Q: What chemical problem does this site pose for a binder?

A: It asks one small protein to satisfy two very different surfaces. The target, a TPM domain-containing protein from Erythrobacteraceae, offers an exposed strand running from V88 to G100, whose backbone can pair with a strand of the binder. Beside it lie helices that mix greasy residues (F109, A110, A113, L120, F123) with acidic ones (E104, E114, E117). Basic residues, among them R93, R96 and R124, are scattered close by. A binder therefore has to cover oil without burying charge unpaired.

The target's sequence is MSAEPAIKAVTPLELTGRVVDAAALIRPEKETELTARLEALENDTLAQVMIVTTPDLDGRDIAGYGQDLGNNWGIGDAERNDGVLIIVAPNERSARLEVGSGMEDLLTFARSAEIVEAMLIHFRDGDYTAGIEAGLTQIETDLRGASPDIMETKLAA

Q: What is the first working design, and how is it judged?

A: It is a 92-residue minibinder. Its W78 lies across the target's R93, S94, A95, L120, F123 and R124, its E7, V9, P62 and R64 rest on F109, and its K69 forms a salt bridge with E104. Every structure and every binding outcome here is computed by a model, not measured, so whether any of these designs really binds is unknown.

The starting binder's sequence is GKLYEVEAVLAFVKDGKTKLANIDIEVEEVDEEIIAEILKEKVKEILIKNGLSPKNKILYIPVRLKEQKGRYYIDVNWGEKIDVDDIKVKLN

The predicted pose of the binder on its target:
């Protein structure tokens, strides 16, 4: 279906909120709960964390897909670069944590891999909501547990 | 010549628990096959040292250039069992 010239046929997912559940993995009441958690996290830490589920990566690898979404949506503050995107592609069985450059000292490559693997454990059992919650809980712990000096520096900047 | 630093993380299961191992690779050329061959060797070494076969495993192995985020990825799905010798690295 998508093999034809898709020069302009595929529109990027619409940014509709902090949770974009295009793959229909999250029940509406859970989507509302996760949205509230993400809002509280931003209020507490300034970090803009979003969750995206998609039924199709459009033939791209998940890293490129996530970079395109992050750039198109403008996730995170332009000066702090503190955006974080949780991406789940159930049909490709791939997940990724896209981390803005301002968050790389906290959500390092190795820590991000650990968080993603914790989600994958649940995804392998078909429990997408549990996996997303497990990943978000670890991100919340990391962001809220950051050194007071680090958090004060980000707020003062 | 110039050396490029590649970092990877291997996630695997030992004794019913998930383990993570950091892998650092230096290469003279950023090339999918060169990186994949070195990665295969290091992954096999880690699994064998942990008493595990390098065959028929569910693995998660994110890979990137150390100074660039998200540029490289090992394209295995989270439910597929693979042999380490079949790992391929894709350039973004």
């Amino acid at each position: 279906m998508s093999a034809e010239p898709a020069i302009k046929a595929v529109t990027p997912l619409e940014l509709t909120g902090r949770v974009v559940d295009a793959a229909a993995l999250i029940r509406p009441e859970k989507e509302t709960e996760l949205t509230a958690r993400l809002e509280a996290l931003e209020n507490d830490t300034l970090a803009q964390v979003m969750i995206v589920t998609t039924p199709d990566l459009d033939g791209r690898d998940i890293a490129g897909y996530g970079q395109d979404l992050g750039n198109n949506w403008g996730i995170g503050d332009a000066e702090r670069n503190d955006g974080v995107l949780i991406i789940v592609a159930p049909n490709e069985r791939s997940a990724r944590l896209e981390v803005g450059s301002g968050m790389e000292d906290l959500l390092t490559f190795a820590r991000s891999a650990e968080i993603v693997e914790a989600m994958l454990i649940h995804f392998r059992d078909g429990d997408y909501t549990a996996g997303i919650e497990a990943g978000l809980t670890q991100i919340e712990t990391d962001l809220r547990g950051a050194s007071p000096d680090i958090m004060e520096t980000k707020l003062a900047a | 010549g110039k050396l490029y630093e590649v970092e990877a993380v291997l996630a695997f299961v030992k004794d019913g628990k998930t383990k993570l191992a950091n892998i650092d690779i230096e290469v003279e050329e950023v090339d999918e096959e060169i990186i994949a061959e070195i990665l295969k060797e290091k992954v096999k070494e880690i699994l064998i040292k942990n008493g595990l076969s390098p065959k028929n495993k569910i693995l998660y192995i994110p890979v990137r250039l150390k100074e660039q985020k998200g540029r490289y990825y090992i394209d295995v799905n989270w439910g597929e069992k693979i042999d380490v010798d079949d790992i391929k690295v894709k350039l973004n």

Q: Should I prioritize the L20Y, K69R mutant when choosing which binders to make?

A: No particular reason; predicted binding is about unchanged, and the working design stays as it is. L20, on strand 2, touches the target's E114, and Y20 reaches E117 as well. K69 sits in the loop before strand 4, where it pairs with E104 and hydrogen-bonds to the backbone of V99. R69 keeps the positive charge but only grazes E104. The modelled pose also shifts, so the even result probably reflects small gains and losses that offset each other.

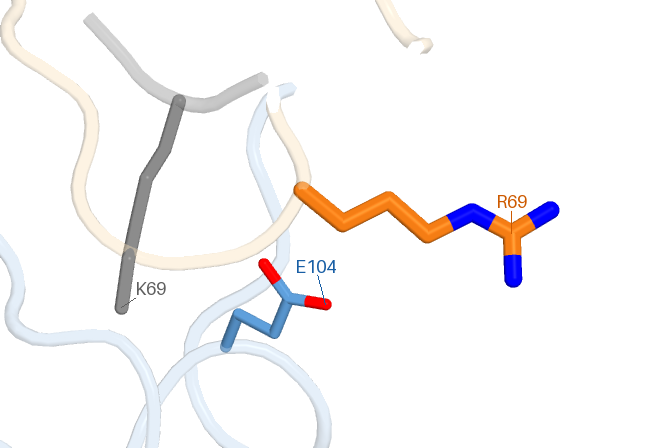
Close-up of K69→R, with the old side chain gray, the new one orange and the target's E104 blue; the old binder is laid onto the new pose. Dashes in these pictures mark polar contacts in a single prediction; the text counts only contacts that most of the models share.

Q: Is it true, as my colleague thinks, that the K69P, N77S mutant binds the target more poorly than the working design? I would value your opinion.

A: No, predicted binding is comparable, and neither mutation is kept. P69 cannot carry a charge, so the salt bridge to E104 goes. N77, at the end of strand 4, rests on the target's R93, while the smaller S77 barely meets R93 and S94. As the pose moves, the binder's R71 finds a new salt bridge with the target's D77, which may help make up for the lost one.

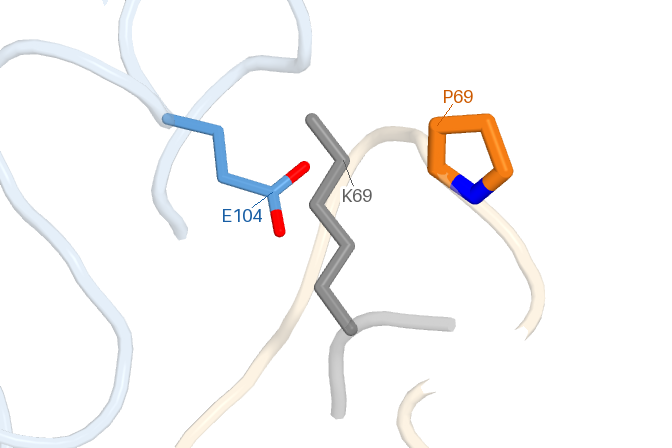
Close-up of K69→P near the target's E104, with the old binder laid onto the new pose.

Q: Does the R64Y, R71W mutant strengthen or weaken the complex with the target?

A: It strengthens it, by a large predicted margin, and both mutations carry forward into the working design. R64, on strand 3, already lies on F109; Y64 keeps that contact and adds a hydrogen bond to E104. R71, on strand 4, has no steady partner, whereas W71 covers I75, G83, E98, V99 and G100. The binder's G70 also gains backbone pairing with the target's S101. A likely reason is that two aromatic side chains suit this partly greasy surface better than two charged ones, though the mutant cannot say which mutation matters more.

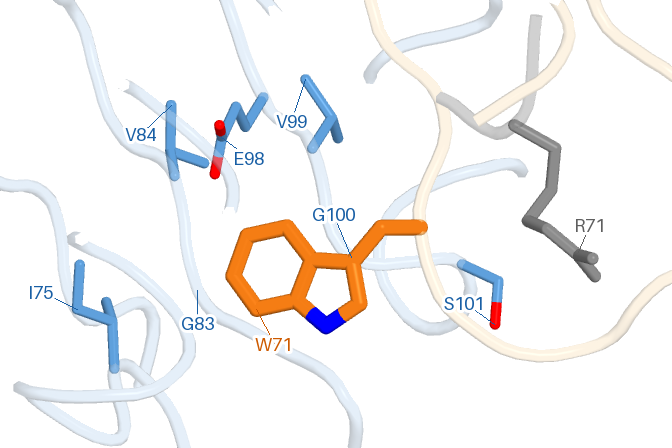
Close-up of R71→W with the target's I75, G83, V84, E98, V99, G100 and S101, the old binder laid onto the new pose.

Q: Is binding better after E7Y, or not?

A: Not. It's far worse by prediction, and the working design keeps E7. This residue sits on strand 1, against the target's F109. With Y7 the model no longer settles on a confident placement of the binder, so there are no new contacts to read. Tyrosine is much bulkier than glutamate, and the space beside F109 may not accommodate it.

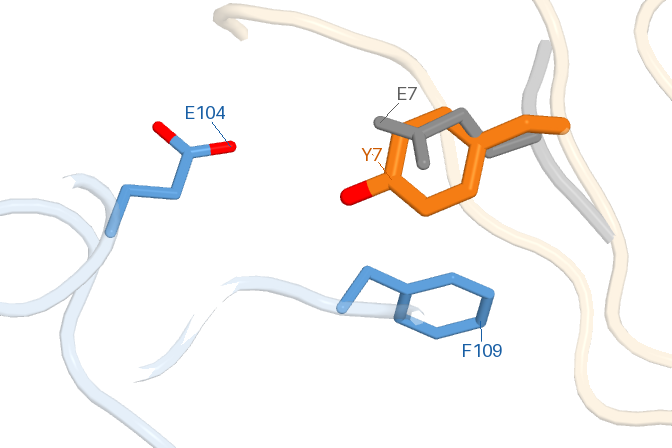
Close-up of E7→Y with the target's E104 and F109, the mutant laid onto the earlier design's pose.

Q: Should I prioritize the D75E, K90L mutant when choosing which binders to make?

A: No, deprioritize it; predicted binding falls sharply, and the working design is unchanged. D75, in the middle of strand 4, touches I62 and forms a salt bridge with R96. K90, in the loop near the binder's end, pairs with D61. The mutant has no trustworthy pose. E75 keeps the negative charge, so its extra length may be the trouble, but L90 gives up a charge at the same time and the two effects are not separated here.

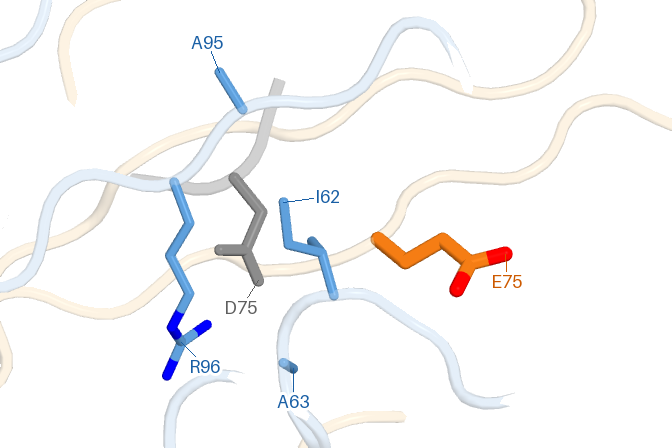
Close-up of D75→E with the target's I62, A63, A95 and R96, the mutant laid onto the earlier design's pose.

Q: Is it true, as my colleague thinks, that the W71F, W78F mutant binds the target more poorly than the working design? I would value your opinion.

A: Yes, your colleague is right: the predicted loss is large, and both tryptophans stay. W71 covers I75, G83, E98, V99 and G100. W78, in the loop just after strand 4, spreads over R93, S94, A95, L120, F123 and R124, and its backbone pairs with R93. Phenylalanine is aromatic too, but smaller, so it probably covers less of either patch. The binder's placement becomes uncertain, and the mutant does not show which tryptophan is missed more.

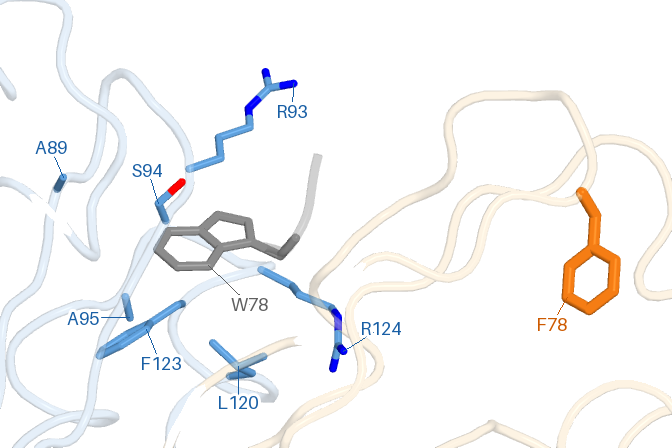
Close-up of W78→F with the target's A89, R93, S94, A95, L120, F123 and R124, the mutant laid onto the earlier design's pose.

Q: Does the L59Y, K69L mutant strengthen or weaken the complex with the target?

A: It does neither, as far as the model can tell, and the working design stands. L59, in the loop before strand 3, only brushes the target's R124, while Y59 lies against it. K69 no longer reaches E104 in the current pose; it just skims S101, and L69 has no steady contact at all. With so little resting on either side chain beforehand, there is probably little to lose.

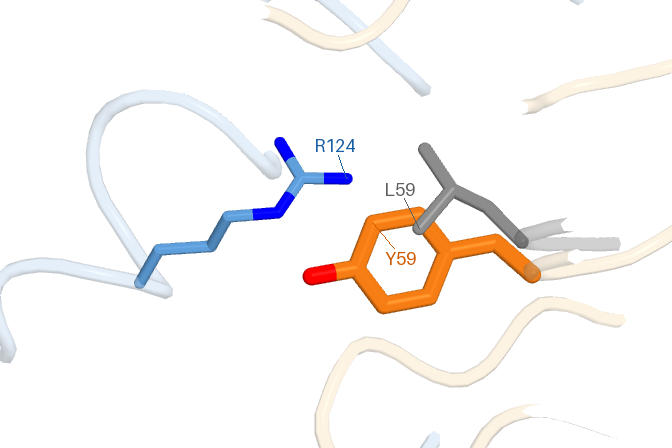
Close-up of L59→Y beside the target's R124.

Q: Is binding better after K69Y and D75F together, or not?

A: Not. It's far worse by prediction, and neither mutation is adopted. K69 has only its light touch on S101, but D75 holds the salt bridge to R96. F75 has no charge to offer that arginine, which likely contributes to the failure. The model finds no dependable pose, and Y69 changes at the same time, so the blame cannot be assigned from this mutant alone.

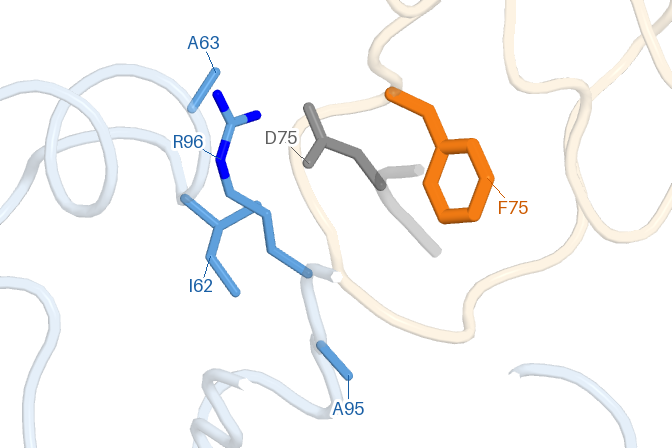
Close-up of D75→F with the target's I62, A63, A95 and R96, the mutant laid onto the earlier design's pose.

Q: Should I prioritize the V76T mutant when choosing which binders to make?

A: No particular reason; predicted binding is about unchanged, and V76 remains. This strand 4 residue pairs backbone to backbone with the target's A95 and rests on V116 and L120. T76 keeps all of that and adds a side-chain hydrogen bond to the backbone of A95. Meanwhile the neighboring N77 loses its hydrogen bonds to E92, R93 and S94. Threonine is close to valine in size, which probably explains why the strand still fits.

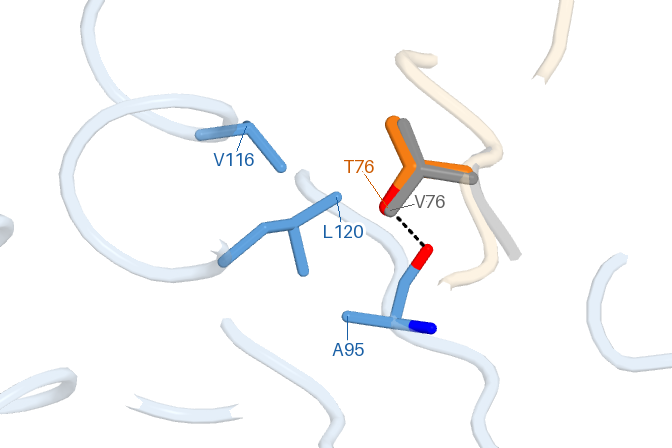
Close-up of V76→T with the target's A95, V116 and L120.

Q: Is it true, as my colleague thinks, that the D75H mutant binds the target more poorly than the working design? I would value your opinion.

A: Yes, your colleague is right, and the predicted drop is large, so D75 stays. This time the mutation stands alone. D75 touches I62 and forms the salt bridge with R96; H75 lacks the negative charge that R96 pairs with, which is the likely problem. The predicted placement is no longer reliable, so no replacement contacts can be described.

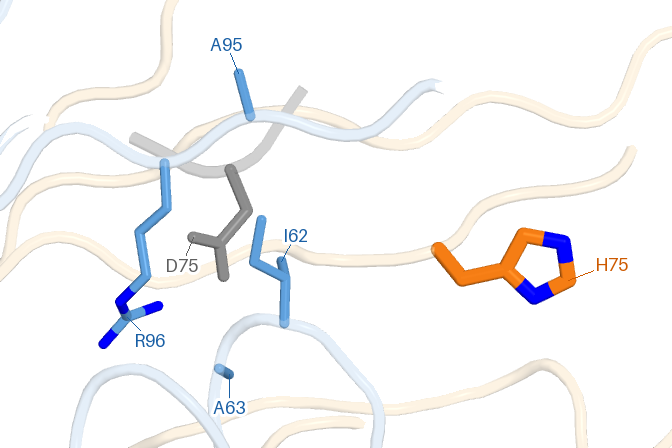
Close-up of D75→H with the target's I62, A63, A95 and R96, the mutant laid onto the earlier design's pose.

Q: Does Y73A strengthen or weaken the complex with the target?

A: It strengthens it, by a plain predicted margin, and A73 joins the working design. Y73 lies on strand 4 against the target's R96 and E98, and the much smaller A73 still touches both. W78 gains contact with P90, while W71 loses G83 and V99, and I74 loses L97. On balance the listed contacts do not explain the improvement.

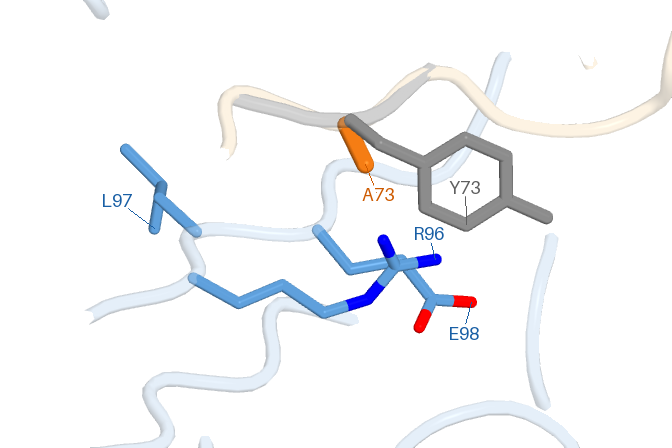
Close-up of Y73→A with the target's R96, L97 and E98.

Q: Is binding better after N22Y and N77S together, or not?

A: Not. It's far worse by prediction, and both asparagines remain. N22, on strand 2, barely meets the target's A110. N77 hydrogen-bonds to S94 and to the backbone of E92 and R93. The model loses confidence in the pose. Tyrosine's bulk near A110 is a possible cause, but the shorter S77 may also give up useful hydrogen bonds, and the mutant does not separate them.

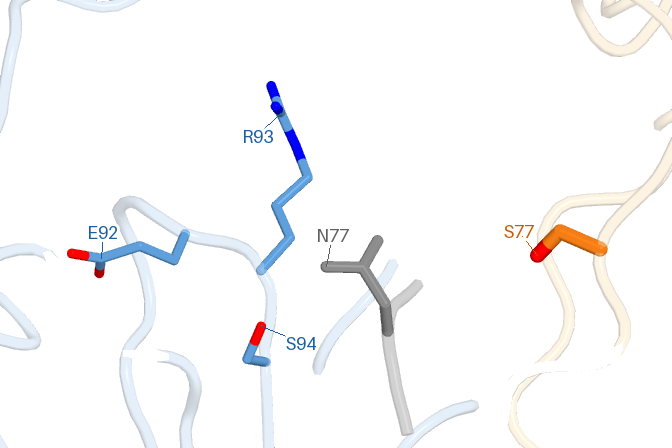
Close-up of N77→S with the target's E92, R93 and S94, the mutant laid onto the earlier design's pose.

Q: Should I prioritize the G70Q, W78L mutant when choosing which binders to make?

A: No, deprioritize it; predicted binding falls sharply, and the working design is kept. G70, in the loop leading into strand 4, pairs through its backbone with S101. W78 covers a patch from P90 to Y128. Leucine is greasy but smaller and not aromatic, so it likely leaves part of that patch bare. No confident pose survives, and Q70 may share the blame.

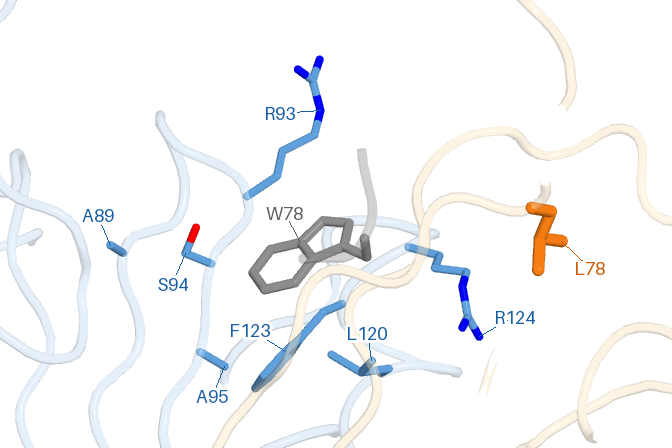
Close-up of W78→L with the target's A89, R93, S94, A95, L120, F123 and R124, the mutant laid onto the earlier design's pose.

Q: Is it true, as my colleague thinks, that the L59P mutant binds the target more poorly than the working design? I would value your opinion.

A: Yes, your colleague is right; the predicted loss is large, and L59 stays. The side chain scarcely meets R124, so lost contact is a poor explanation. Proline's rigid ring restricts the backbone, and it may disturb the loop that leads into strand 3. The model cannot place this mutant with confidence.

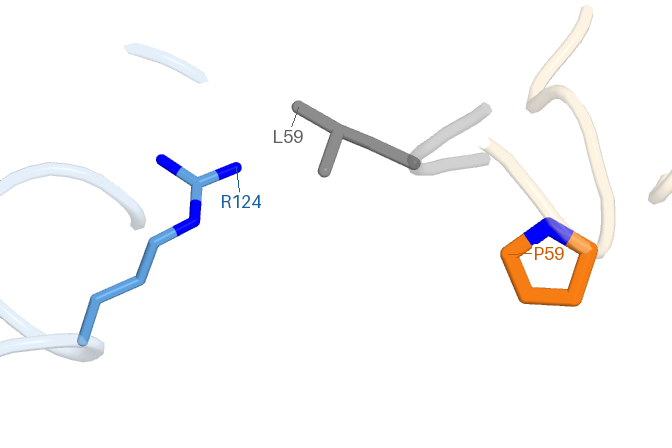
Close-up of L59→P with the target's R124, the mutant laid onto the earlier design's pose.

Q: Does the N22D, K90E mutant strengthen or weaken the complex with the target?

A: It does neither by prediction, and the working design is unchanged. D22 grazes A110 just as N22 does. K90 forms a salt bridge with the target's D61, and E90 instead places one negative charge near another. That ought to cost something, yet the overall result holds level, so the salt bridge probably contributes little. Small new contacts, Y64 with E104 and D75 with A63, may help offset it.

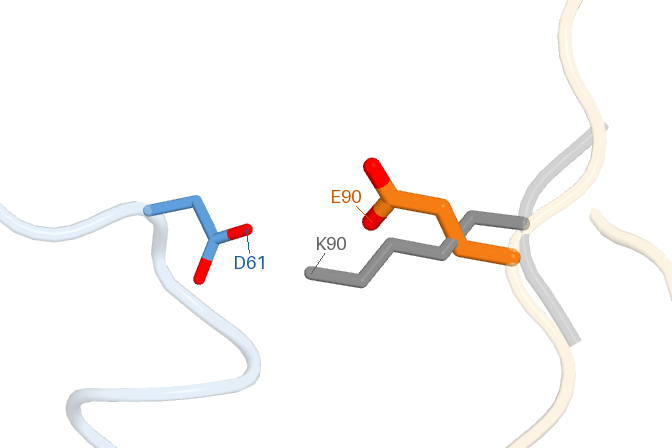
Close-up of K90→E beside the target's D61.

Q: Is binding better after E7Q, or not?

A: Not better; it is about unchanged by prediction, and E7 remains. Q7 still rests on F109. Glutamine is nearly the same size as glutamate but uncharged, which suggests that the charge matters little here.

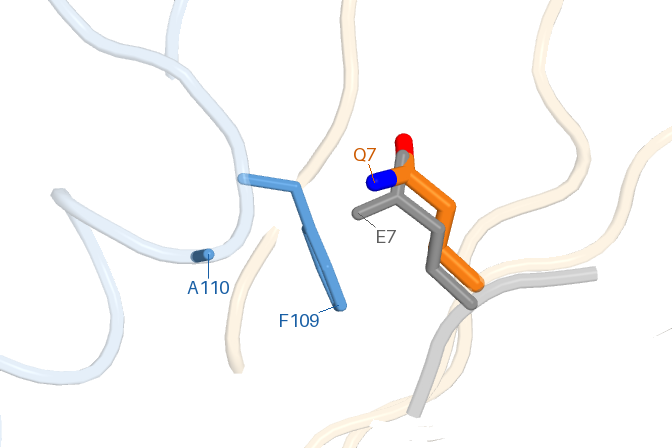
Close-up of E7→Q with the target's F109 and A110.

Q: Which design is the overall best?

A: The starting binder with R64→Y, R71→W and Y73→A, which the model ranks far above the start.

The final binder's sequence is GKLYEVEAVLAFVKDGKTKLANIDIEVEEVDEEIIAEILKEKVKEILIKNGLSPKNKILYIPVYLKEQKGWYAIDVNWGEKIDVDDIKVKLN

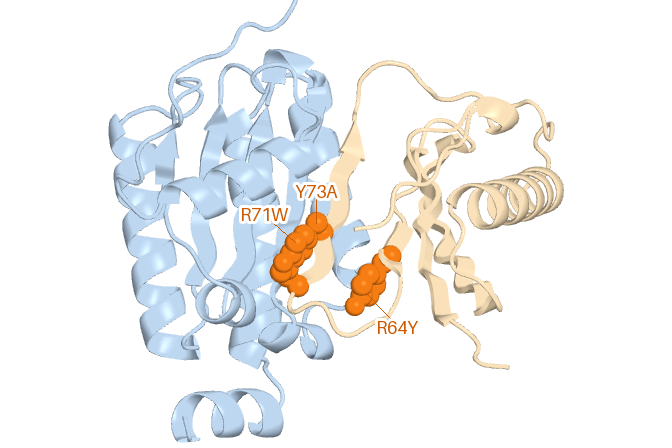
The whole final complex, with the target pale blue, the binder pale orange and the side chains that differ from the start shown as orange spheres.

Q: What does this target want from a binder?

A: The predictions favor a strand that pairs with the target's exposed one, flanked by well-chosen side chains. Along it, G70, Y72, I74, V76 and W78 pair through their backbones with S101, V99, L97, A95 and R93. Position 78 favors tryptophan: both smaller replacements fail, though always alongside another mutation. Position 71 also appears to favor tryptophan over arginine or phenylalanine, with the same caution. Position 75 favors aspartate facing R96; histidine fails alone, and glutamate and phenylalanine fail in company. Position 64 seems to suit tyrosine, which can meet both F109 and E104, and position 73 favors alanine over tyrosine.

Position 7 tolerates glutamate or glutamine but not tyrosine, so bulk there is best avoided, as is proline at 59. Positions 69 and 90 look forgiving, since several changes there leave predicted binding level, and V76 accepts threonine. The predictions favor spending effort on the strand and its tryptophans before polishing charges at the rim.